Biochemist: The target is the large ribosomal subunit protein uL29. What does the binder meet on its surface?

Structural biologist: A mostly helical site rich in arginine and lysine, with small nonpolar side chains between them. All the structures and binding effects we discuss are inferred by computation, not observed.

Biochemist: The target sequence is: MSKIKAADLKELSVEQLEAKLLEAEEESFRLRFRSATEAIDNPTQFRTLRRNVARIKTVLGQKK

The starting binder, an antibody Fv, is: VH: QVQLVQSGAEVKKPGASVKVSCKASGFTFIDYYMHWVRQAPGQRLEWMGWIDPDLDLKIYDAKFQGRVTITRDTSASTAYMELSSLRSEDTAVYYCARSDGTNDGLDVWGQGTLVTVSS VL: DIVMTQSPDSLAVSLGERATINCKSSQSLYYRVFGTNLLAWYQQKPGQPPKLLIYWASTRESGVPDRFSGSGSGTDFTLTISSLQAEDVAVYYCKQSRYLSTFGGGTKVEIK

Structure prediction before any mutation:
């Protein structure tokens, strides 16, 4: 998951932002599964994912 | 060393505004979120809002929406919080604190800025 | 609006004994995307800013002594100081970050 764009955070609906959180959940599961089964750990992808989630979560908190 | 240094104490009259600065050093400013938290005398900590300095994205708690403005100057590694239409109940210590967003922990805090609102 | 309730309001504990502080939230703090609970604990001494002790309910921040531990999930959380030291006299706050952020009312820990 690449860095989320400021435009998306401002313009997407609650439903669309919740869909992005669902995608992030699926990605989080895949990254944790790969870390448990492969020698390569990818901390940059975990960080980008968690920062994107923090941004989306906080924007949703204000809208709800 | 990692630190947040805030501007000095202020005394204001009701109806005025206050702007508190928070200068970051020892870390890459845009890599962290900046939070503002206040504490009235003898009261609990109260989260006011947050800025992502990289995206210039600002989110405020509903209690402060319409009165608080959080800004930043990335070239100065500085965040600002402005609170308008001050009332006596806004008398508090105002803190800035950072998080990296991965765990939402506020791991570095400024020293606090006392704002006193009195007639 | 999420309500954070701490108990007790104050606690007196003898040096070297266990201190236990409870925090309850009005909604679950489990955040499925992170696979953890978005609950943190802070220590505040008089005249000082708060200091982060625990994040994700049970993960100790770097530099925090082993005697501090966090536990719990969902709506019920506990901070434990296994052997109270003199420097642990402070007010302790929990904070949720699942729905913006809300601090608990604090628990004052004193030496008996």
């Amino acid at each position: 998951m690449s860095k989320i764009k400021a435009a998306d955070l401002k313009e997407l609906s609650v439903e669309q932002l919740e869909a992005k959180l669902l995608e992030a959940e699926e990605e989080s599961f895949r990254l944790r599964f790969r870390s448990a089964t492969e020698a390569i750990d990818n901390p940059t992808q975990f960080r980008t994912l968690r920062r994107n989630v923090a941004r989306i979560k906080t924007v949703l908190g204000q809208k709800k | 060393q990692v630190q947040l240094v805030q501007s000095g104490a202020e005394v204001k009259k009701p109806g005025a505004s206050v702007k508190v600065s928070c200068k970051a050093s020892g870390f890459t400013f845009i890599d962290y979120y900046m939070h503002w938290v206040r504490q009235a005398p003898g009261q609990r900590l109260e989260w006011m809002g947050w800025i992502d300095p990289d995206l210039d994205l600002k989110i405020y708690d509903a209690k402060f929406q319409g009165r608080v403005t959080i800004t930043r100057d990335t070239s100065a590694s500085t965040a600002y919080m402005e609170l308008s239409s001050l009332r006596s109940e806004d008398t508090a210590v105002y803190y800035c604190a950072r998080s990296d967003g991965t765990n939402d922990g506020l791991d570095v805090w400024g020293q606090g800025t006392l704002v006193t609102v009195s007639s | 609006d999420i309500v954070m309730t701490q108990s007790p309001d104050s606690l007196a504990v003898s040096l070297g004994e266990r201190a236990t502080i409870n925090c309850k939230s009005s909604q679950s703090l489990y955040y499925r995307v992170f696979g953890t609970n978005l609950l943190a604990w802070y220590q505040q001494k008089p005249g000082q800013p708060p200091k982060l002790l625990i994040y994700w309910a049970s993960t100790r921040e770097s530099g925090v002594p082993d005697r501090f531990s966090g536990s719990g999930s969902g709506t019920d959380f506990t901070l434990t100081i296994s052997s109270l030291q003199a420097e642990d006299v402070a007010v302790y706050y929990c904070k949720q970050s699942r729905y913006l952020s809300t601090f608990g009312g604090g628990t004052k820990v004193e030496i008996k």

Numbering is sequential along each chain. Binder residues carry VH or VL, and all others are the target's. We compare each variant with the parent sequence, the best design up to that point.

In CDR-H1, VH D31 hydrogen-bonds through its backbone to target R47 and R51. Should VH D31N bind worse than the parent sequence?

Structural biologist: Yes, it is predicted to be far worse, with no reliable pose. Asparagine can make the same backbone bonds, so those don't explain it. The negative charge probably matters beside two arginines.

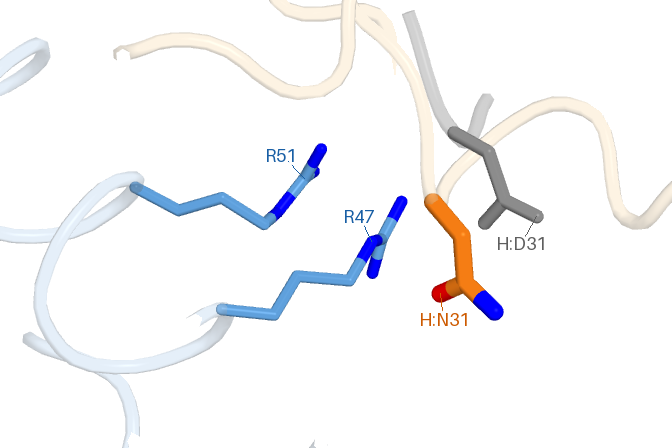
VH D31N beside target R47 and R51, with the old side chain gray, the new one orange and target residues blue. Throughout, dashed lines are the polar contacts of just the one model drawn; the text counts only contacts that most of the models share.

Biochemist: VH Y33, in the same loop, lies against R51 and hydrogen-bonds to its backbone and to R55. Tell me whether VH Y33F affects binding.

Structural biologist: It seems to: predicted binding improves, and this becomes the parent sequence. The phenylalanine rests on R51, A54 and R55, while VH L57 gains contact with A6, K10 and R55. Alanine and the hydrocarbon stems of the arginines may suit a plain ring better than one bearing a hydroxyl.

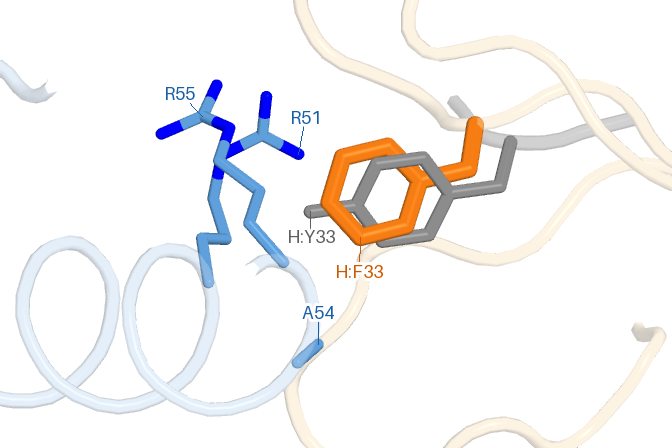
VH Y33F with target R51, A54 and R55.

Biochemist: VH T102 in CDR-H3 sits against R47 and R50. Does binding rise after VH T102P?

Structural biologist: No, it is predicted to fall. Proline trades both arginines for A54. VH D100 and VH D104 gain salt bridges to R50, but VH F33 loses A54, VH W50 loses R55 and VH L57 loses A6. In this setting, stiffening the loop may cost more packing than it provides.

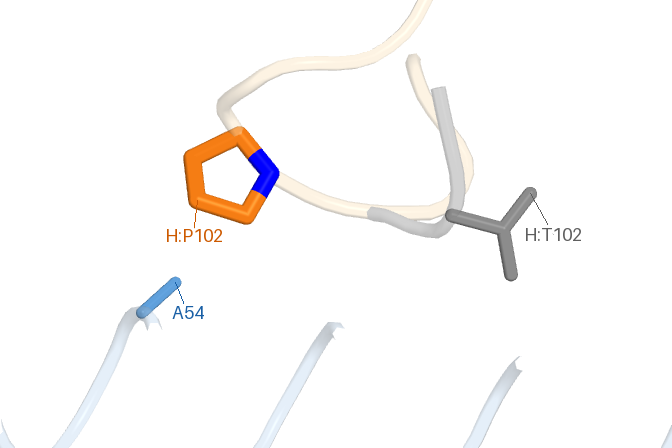
VH T102P with target A54, the old binder laid onto the new pose.

Biochemist: VH G101 grazes R50, R51 and A54, VL V33 meets A24, E25 and V53, and VL L100 meets T58 and G61. Is VH G101R with VL V33Y and VL L100I a stronger binder, a weaker one, or unchanged?

Structural biologist: Much weaker in the prediction, which finds no convincing complex. An arginine among target arginines could be repelled, and tyrosine may crowd the valine's space, but the three mutations can't be separated.

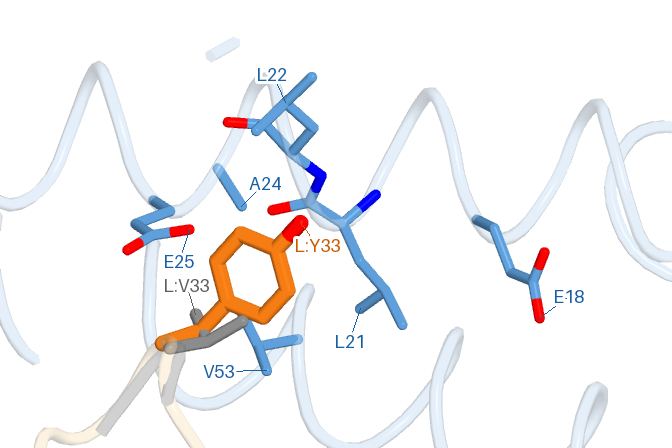
VL V33Y with target E18, L21, L22, A24, E25 and V53, the variant laid onto the earlier pose.

Biochemist: VH L55 in CDR-H2 touches A6 and R55. Would you expect VH L55F to do worse than the parent sequence?

Structural biologist: Yes, it is computed to bind worse. The ring keeps both partners and adds I4 and K5, and VH D31 gains a salt bridge to R47. The contacts don't account for the decline.

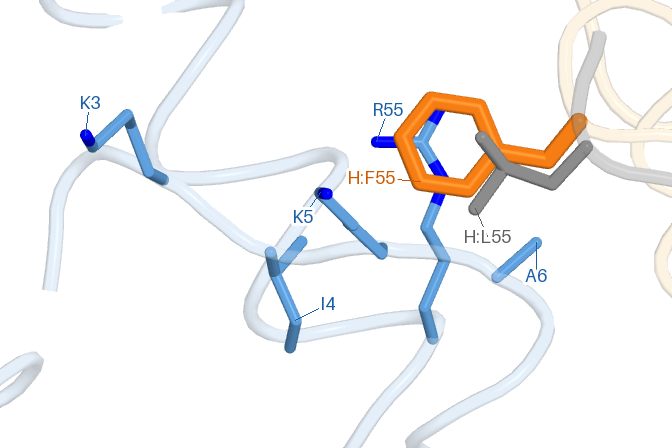
VH L55F with target K3, I4, K5, A6 and R55.

Biochemist: Also in CDR-H2, VH D52 forms a salt bridge with R55, VH L57 covers A6, K10, R55 and V59, and VH I59 covers T58, V59 and Q62. Do VH D52N, VH L57F and VH I59L together affect binding?

Structural biologist: They seem to: predicted binding weakens sharply, leaving no dependable pose. Neutralizing a partner of R55 is a plausible cause, though reshaping two nonpolar contacts could matter as much.

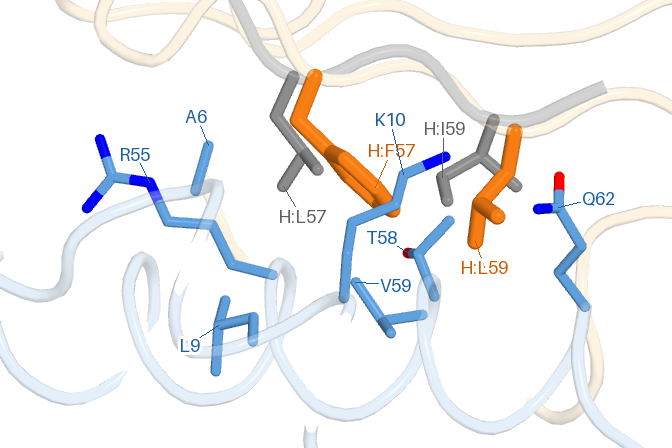
VH L57F and VH I59L with target A6, L9, K10, R55, T58, V59 and Q62, the variant laid onto the earlier pose.

Biochemist: VH F33 rests on R51, A54 and R55. In CDR-L1, VL Y31 lies on V53 and K57, and VL R32 pairs with E25. Does binding rise with VH F33L, VL Y31V and VL R32Y?

Structural biologist: No, it is expected to fall steeply, and the binder can't be placed with confidence. Two aromatic residues shrink and a salt bridge loses its positive partner. Any of these could be responsible.

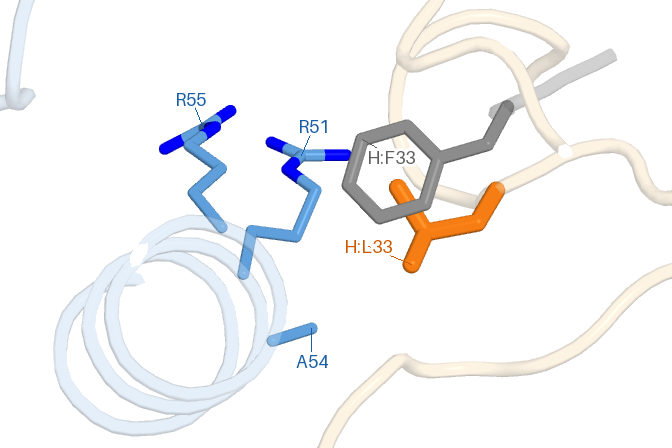
VH F33L with target R51, A54 and R55.

Biochemist: Take VH L55K, VL R32G and VL L38I. The original residues contact A6 and R55, E25, and K57, respectively. Stronger, weaker or no change?

Structural biologist: Far weaker, by prediction, with no trustworthy pose. Lysine brings positive charge toward R55, and glycine can't pair with E25. Both look unfavorable, but neither is tested alone.

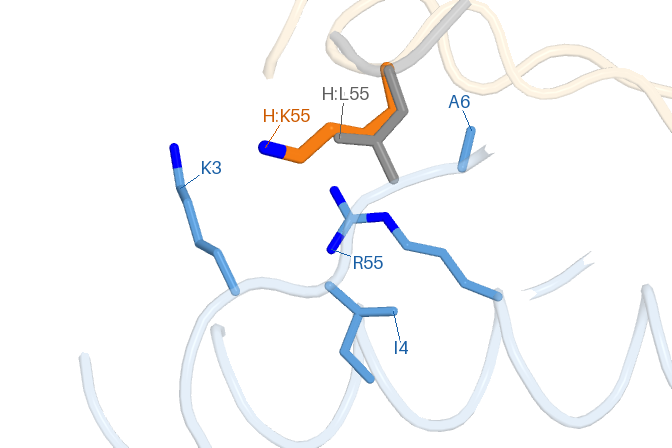
VH L55K with target K3, I4, A6 and R55.

Biochemist: VH Y32 just brushes R51, VH G101 brushes R50, R51 and A54, and VH L106 has no lasting target contact. Should VH Y32Q with VH G101S and VH L106N bind worse than the parent sequence?

Structural biologist: No, it should bind better, according to the prediction, and all three are carried forward. Serine settles against R50 and R51, while the glutamine and asparagine add no firm contact. VH D31 gains a salt bridge to R47 and VH L55 reaches K3, though VH L57 loses A6, K10 and R55. A small polar side chain may fit well between the arginines, but the credit belongs to the set.

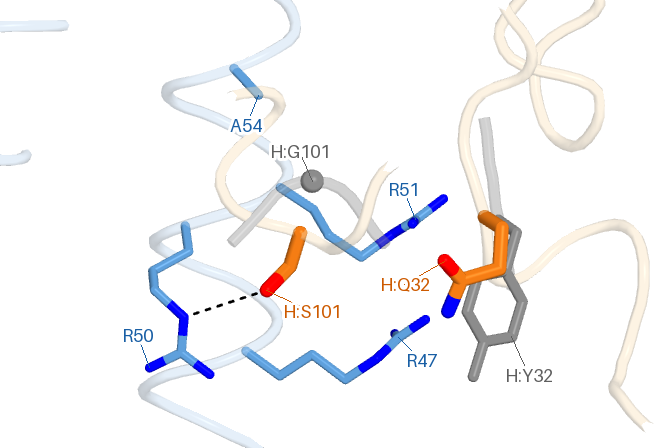
VH G101S and VH Y32Q with target R47, R50, R51 and A54.

Biochemist: VH Q32 now skims R51, VH N103 has no consistent partner, and VL S97 in CDR-L3 makes a backbone hydrogen bond to K57. Tell me whether VH Q32Y, VH N103I and VL S97G change binding.

Structural biologist: They appear to: modelled binding weakens. Glycine keeps the backbone bond, and the tyrosine and isoleucine make only glancing contacts. Despite some gains in CDR-H2, VH D31 loses its bridge to R47, and VH F33 and VH W50 leave R55. The cost may be indirect, and I can't assign it to one mutation.

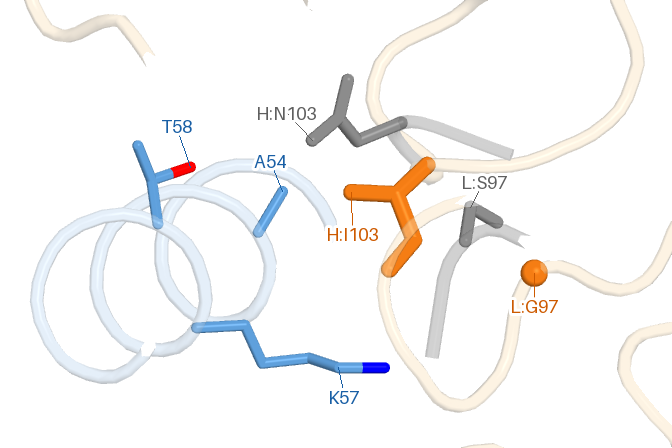
VH N103I and VL S97G with target A54, K57 and T58.

Biochemist: In this parent sequence, VH L55 touches K3 and R55. Does binding rise after VH L55F here?

Structural biologist: No, the prediction is that it falls. The ring spreads over I4, K5, A6, L9 and R55, but VH F33 and VH W50 come off R55, and VH D52 loses a salt bridge to R51. Those losses may contribute, though the earlier decline came without them. A larger footprint alone doesn't seem to be enough.

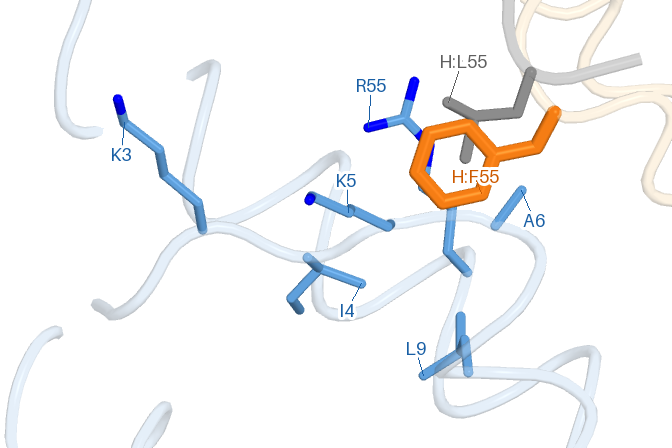
VH L55F with target K3, I4, K5, A6, L9 and R55.

Biochemist: VH T102 now leans on R50. Where would you sort VH T102V: stronger, weaker or unchanged?

Structural biologist: A weaker binder, as computed. Valine is nearly the same shape but keeps no steady contact with the target. Threonine's hydroxyl may help hold this loop arrangement against R50.

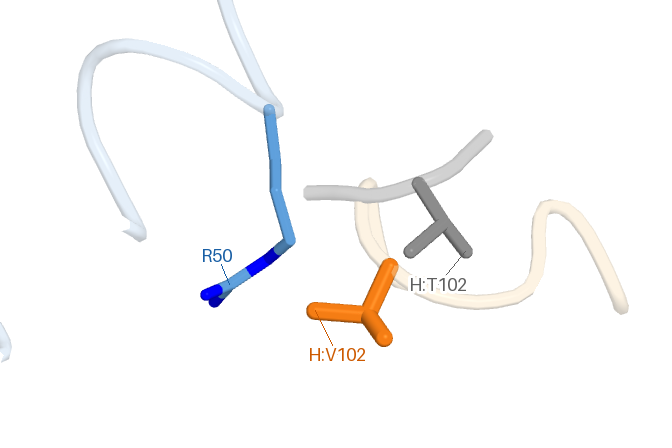
VH T102V with target R50.

Biochemist: VH L55 contacts K3 and R55, VH S101 contacts R50 and R51, and VL R98 only grazes K57. Should VH L55V with VH S101D and VL R98L do worse than the parent sequence?

Structural biologist: Yes, far worse in the prediction. Valine touches A6 and R55, aspartate bridges to R50 but gives up R51, and leucine makes a backbone bond to K57. Meanwhile VH F33 loses R55, VL L38 loses K57 and VL L100 loses T58. The new salt bridge apparently can't offset the looser packing, whichever mutation causes it.

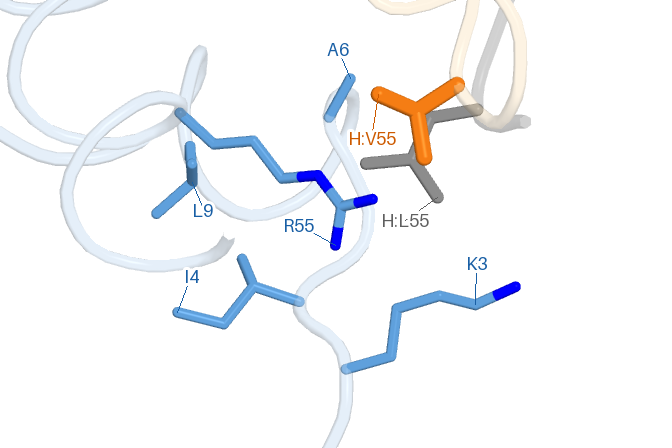
VH L55V with target K3, I4, A6, L9 and R55.

Biochemist: VH F33 sits on R51, A54 and R55, VH D54 bridges to K3 and R55, and VH N103 has no stable contact. Do VH F33M, VH D54M and VH N103F affect binding?

Structural biologist: They seem to: predicted binding weakens greatly, and no credible pose emerges. Losing either the flat ring or the acid near R55 could explain it, as could the added bulk in CDR-H3.

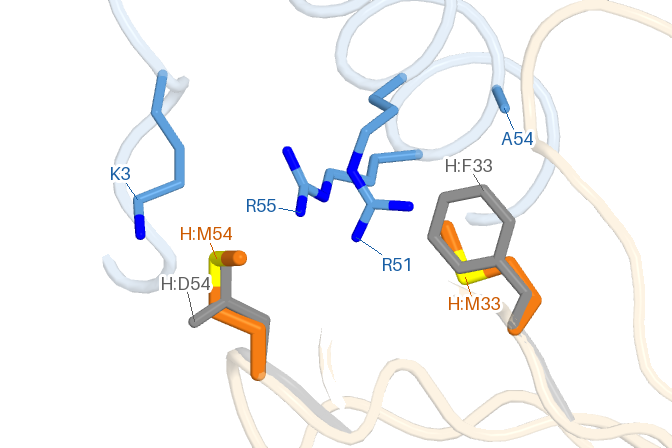
VH F33M and VH D54M with target K3, R51, A54 and R55, the variant laid onto the earlier pose.

Biochemist: VH L55 touches K3 and R55, VH T102 touches R50, and VL E61 in CDR-L2 has no persistent contact. Does binding rise after VH L55F, VH T102P and VL E61A?

Structural biologist: Yes, it is predicted to rise, and all three are kept. The pose shifts. Phenylalanine covers I4, K5, A6, L9 and R55 and makes a backbone hydrogen bond to K10, proline meets A54, and alanine stays off the target. VH L57 regains K10 and R55, and VH D100 lies against R47, although VH F33 loses A54 and both it and VH W50 leave R55.

Each VH mutation was unfavorable singly, so the shifted pose may accommodate them together. VL E61A is never tried alone and could contribute too.

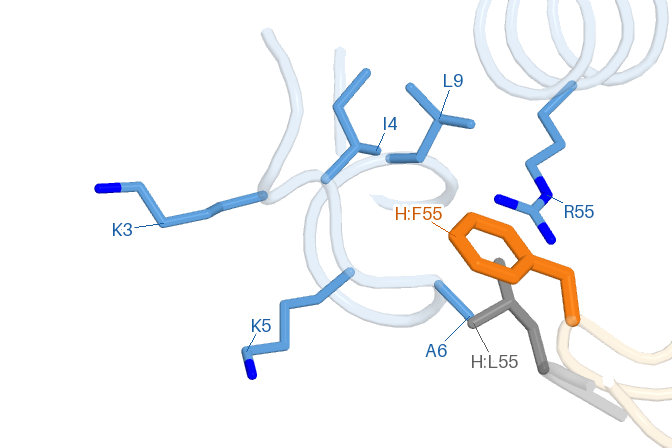
VH L55F with target K3, I4, K5, A6, L9 and R55.

Biochemist: Which design is best overall?

Structural biologist: That last variant, predicted to bind far better than the start, with a confidently modelled interface. It carries VH Y32Q, Y33F, L55F, G101S, T102P and L106N, plus VL E61A.

Its sequence is: VH: QVQLVQSGAEVKKPGASVKVSCKASGFTFIDQFMHWVRQAPGQRLEWMGWIDPDFDLKIYDAKFQGRVTITRDTSASTAYMELSSLRSEDTAVYYCARSDSPNDGNDVWGQGTLVTVSS VL: DIVMTQSPDSLAVSLGERATINCKSSQSLYYRVFGTNLLAWYQQKPGQPPKLLIYWASTRASGVPDRFSGSGSGTDFTLTISSLQAEDVAVYYCKQSRYLSTFGGGTKVEIK

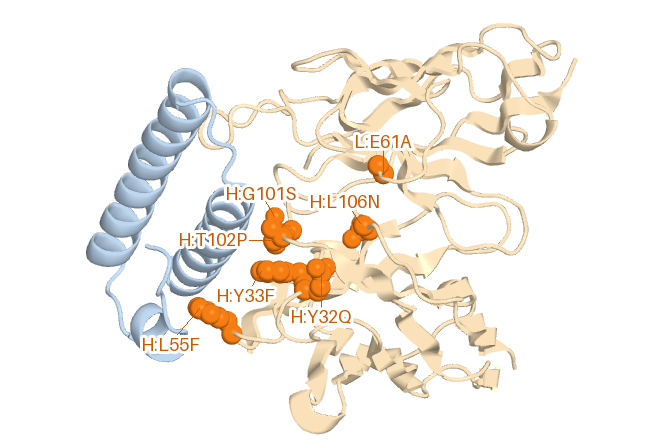
The whole final complex, with the target pale blue, the binder pale orange and side chains that differ from the start as orange spheres.

Biochemist: So what does this target want from a binder?

Structural biologist: The predictions favor acids facing its arginines: VH D31 at R47 and R51, VH D100 at R47, VH D104 at R50, and VH D52 and VH D54 at R55. Only VH D31 is tested alone.

Between the charges, they favor a ring without a hydroxyl at VH 33, against R51, and a small residue such as serine at VH 101. Nonpolar VH W50, VH L57 and VH I59 cover T58 and V59, while VL F34 and VL W56 lie against R50. Phenylalanine at VH 55 and proline at VH 102 are favored only together, in the company of VL E61A. Otherwise leucine and threonine do better.

They argue against neutralizing VH D31 and, less certainly, against removing other salt bridges, shrinking the aromatic residues or placing positive charge near the target's arginines. Extra contacts alone don't guarantee better predicted binding.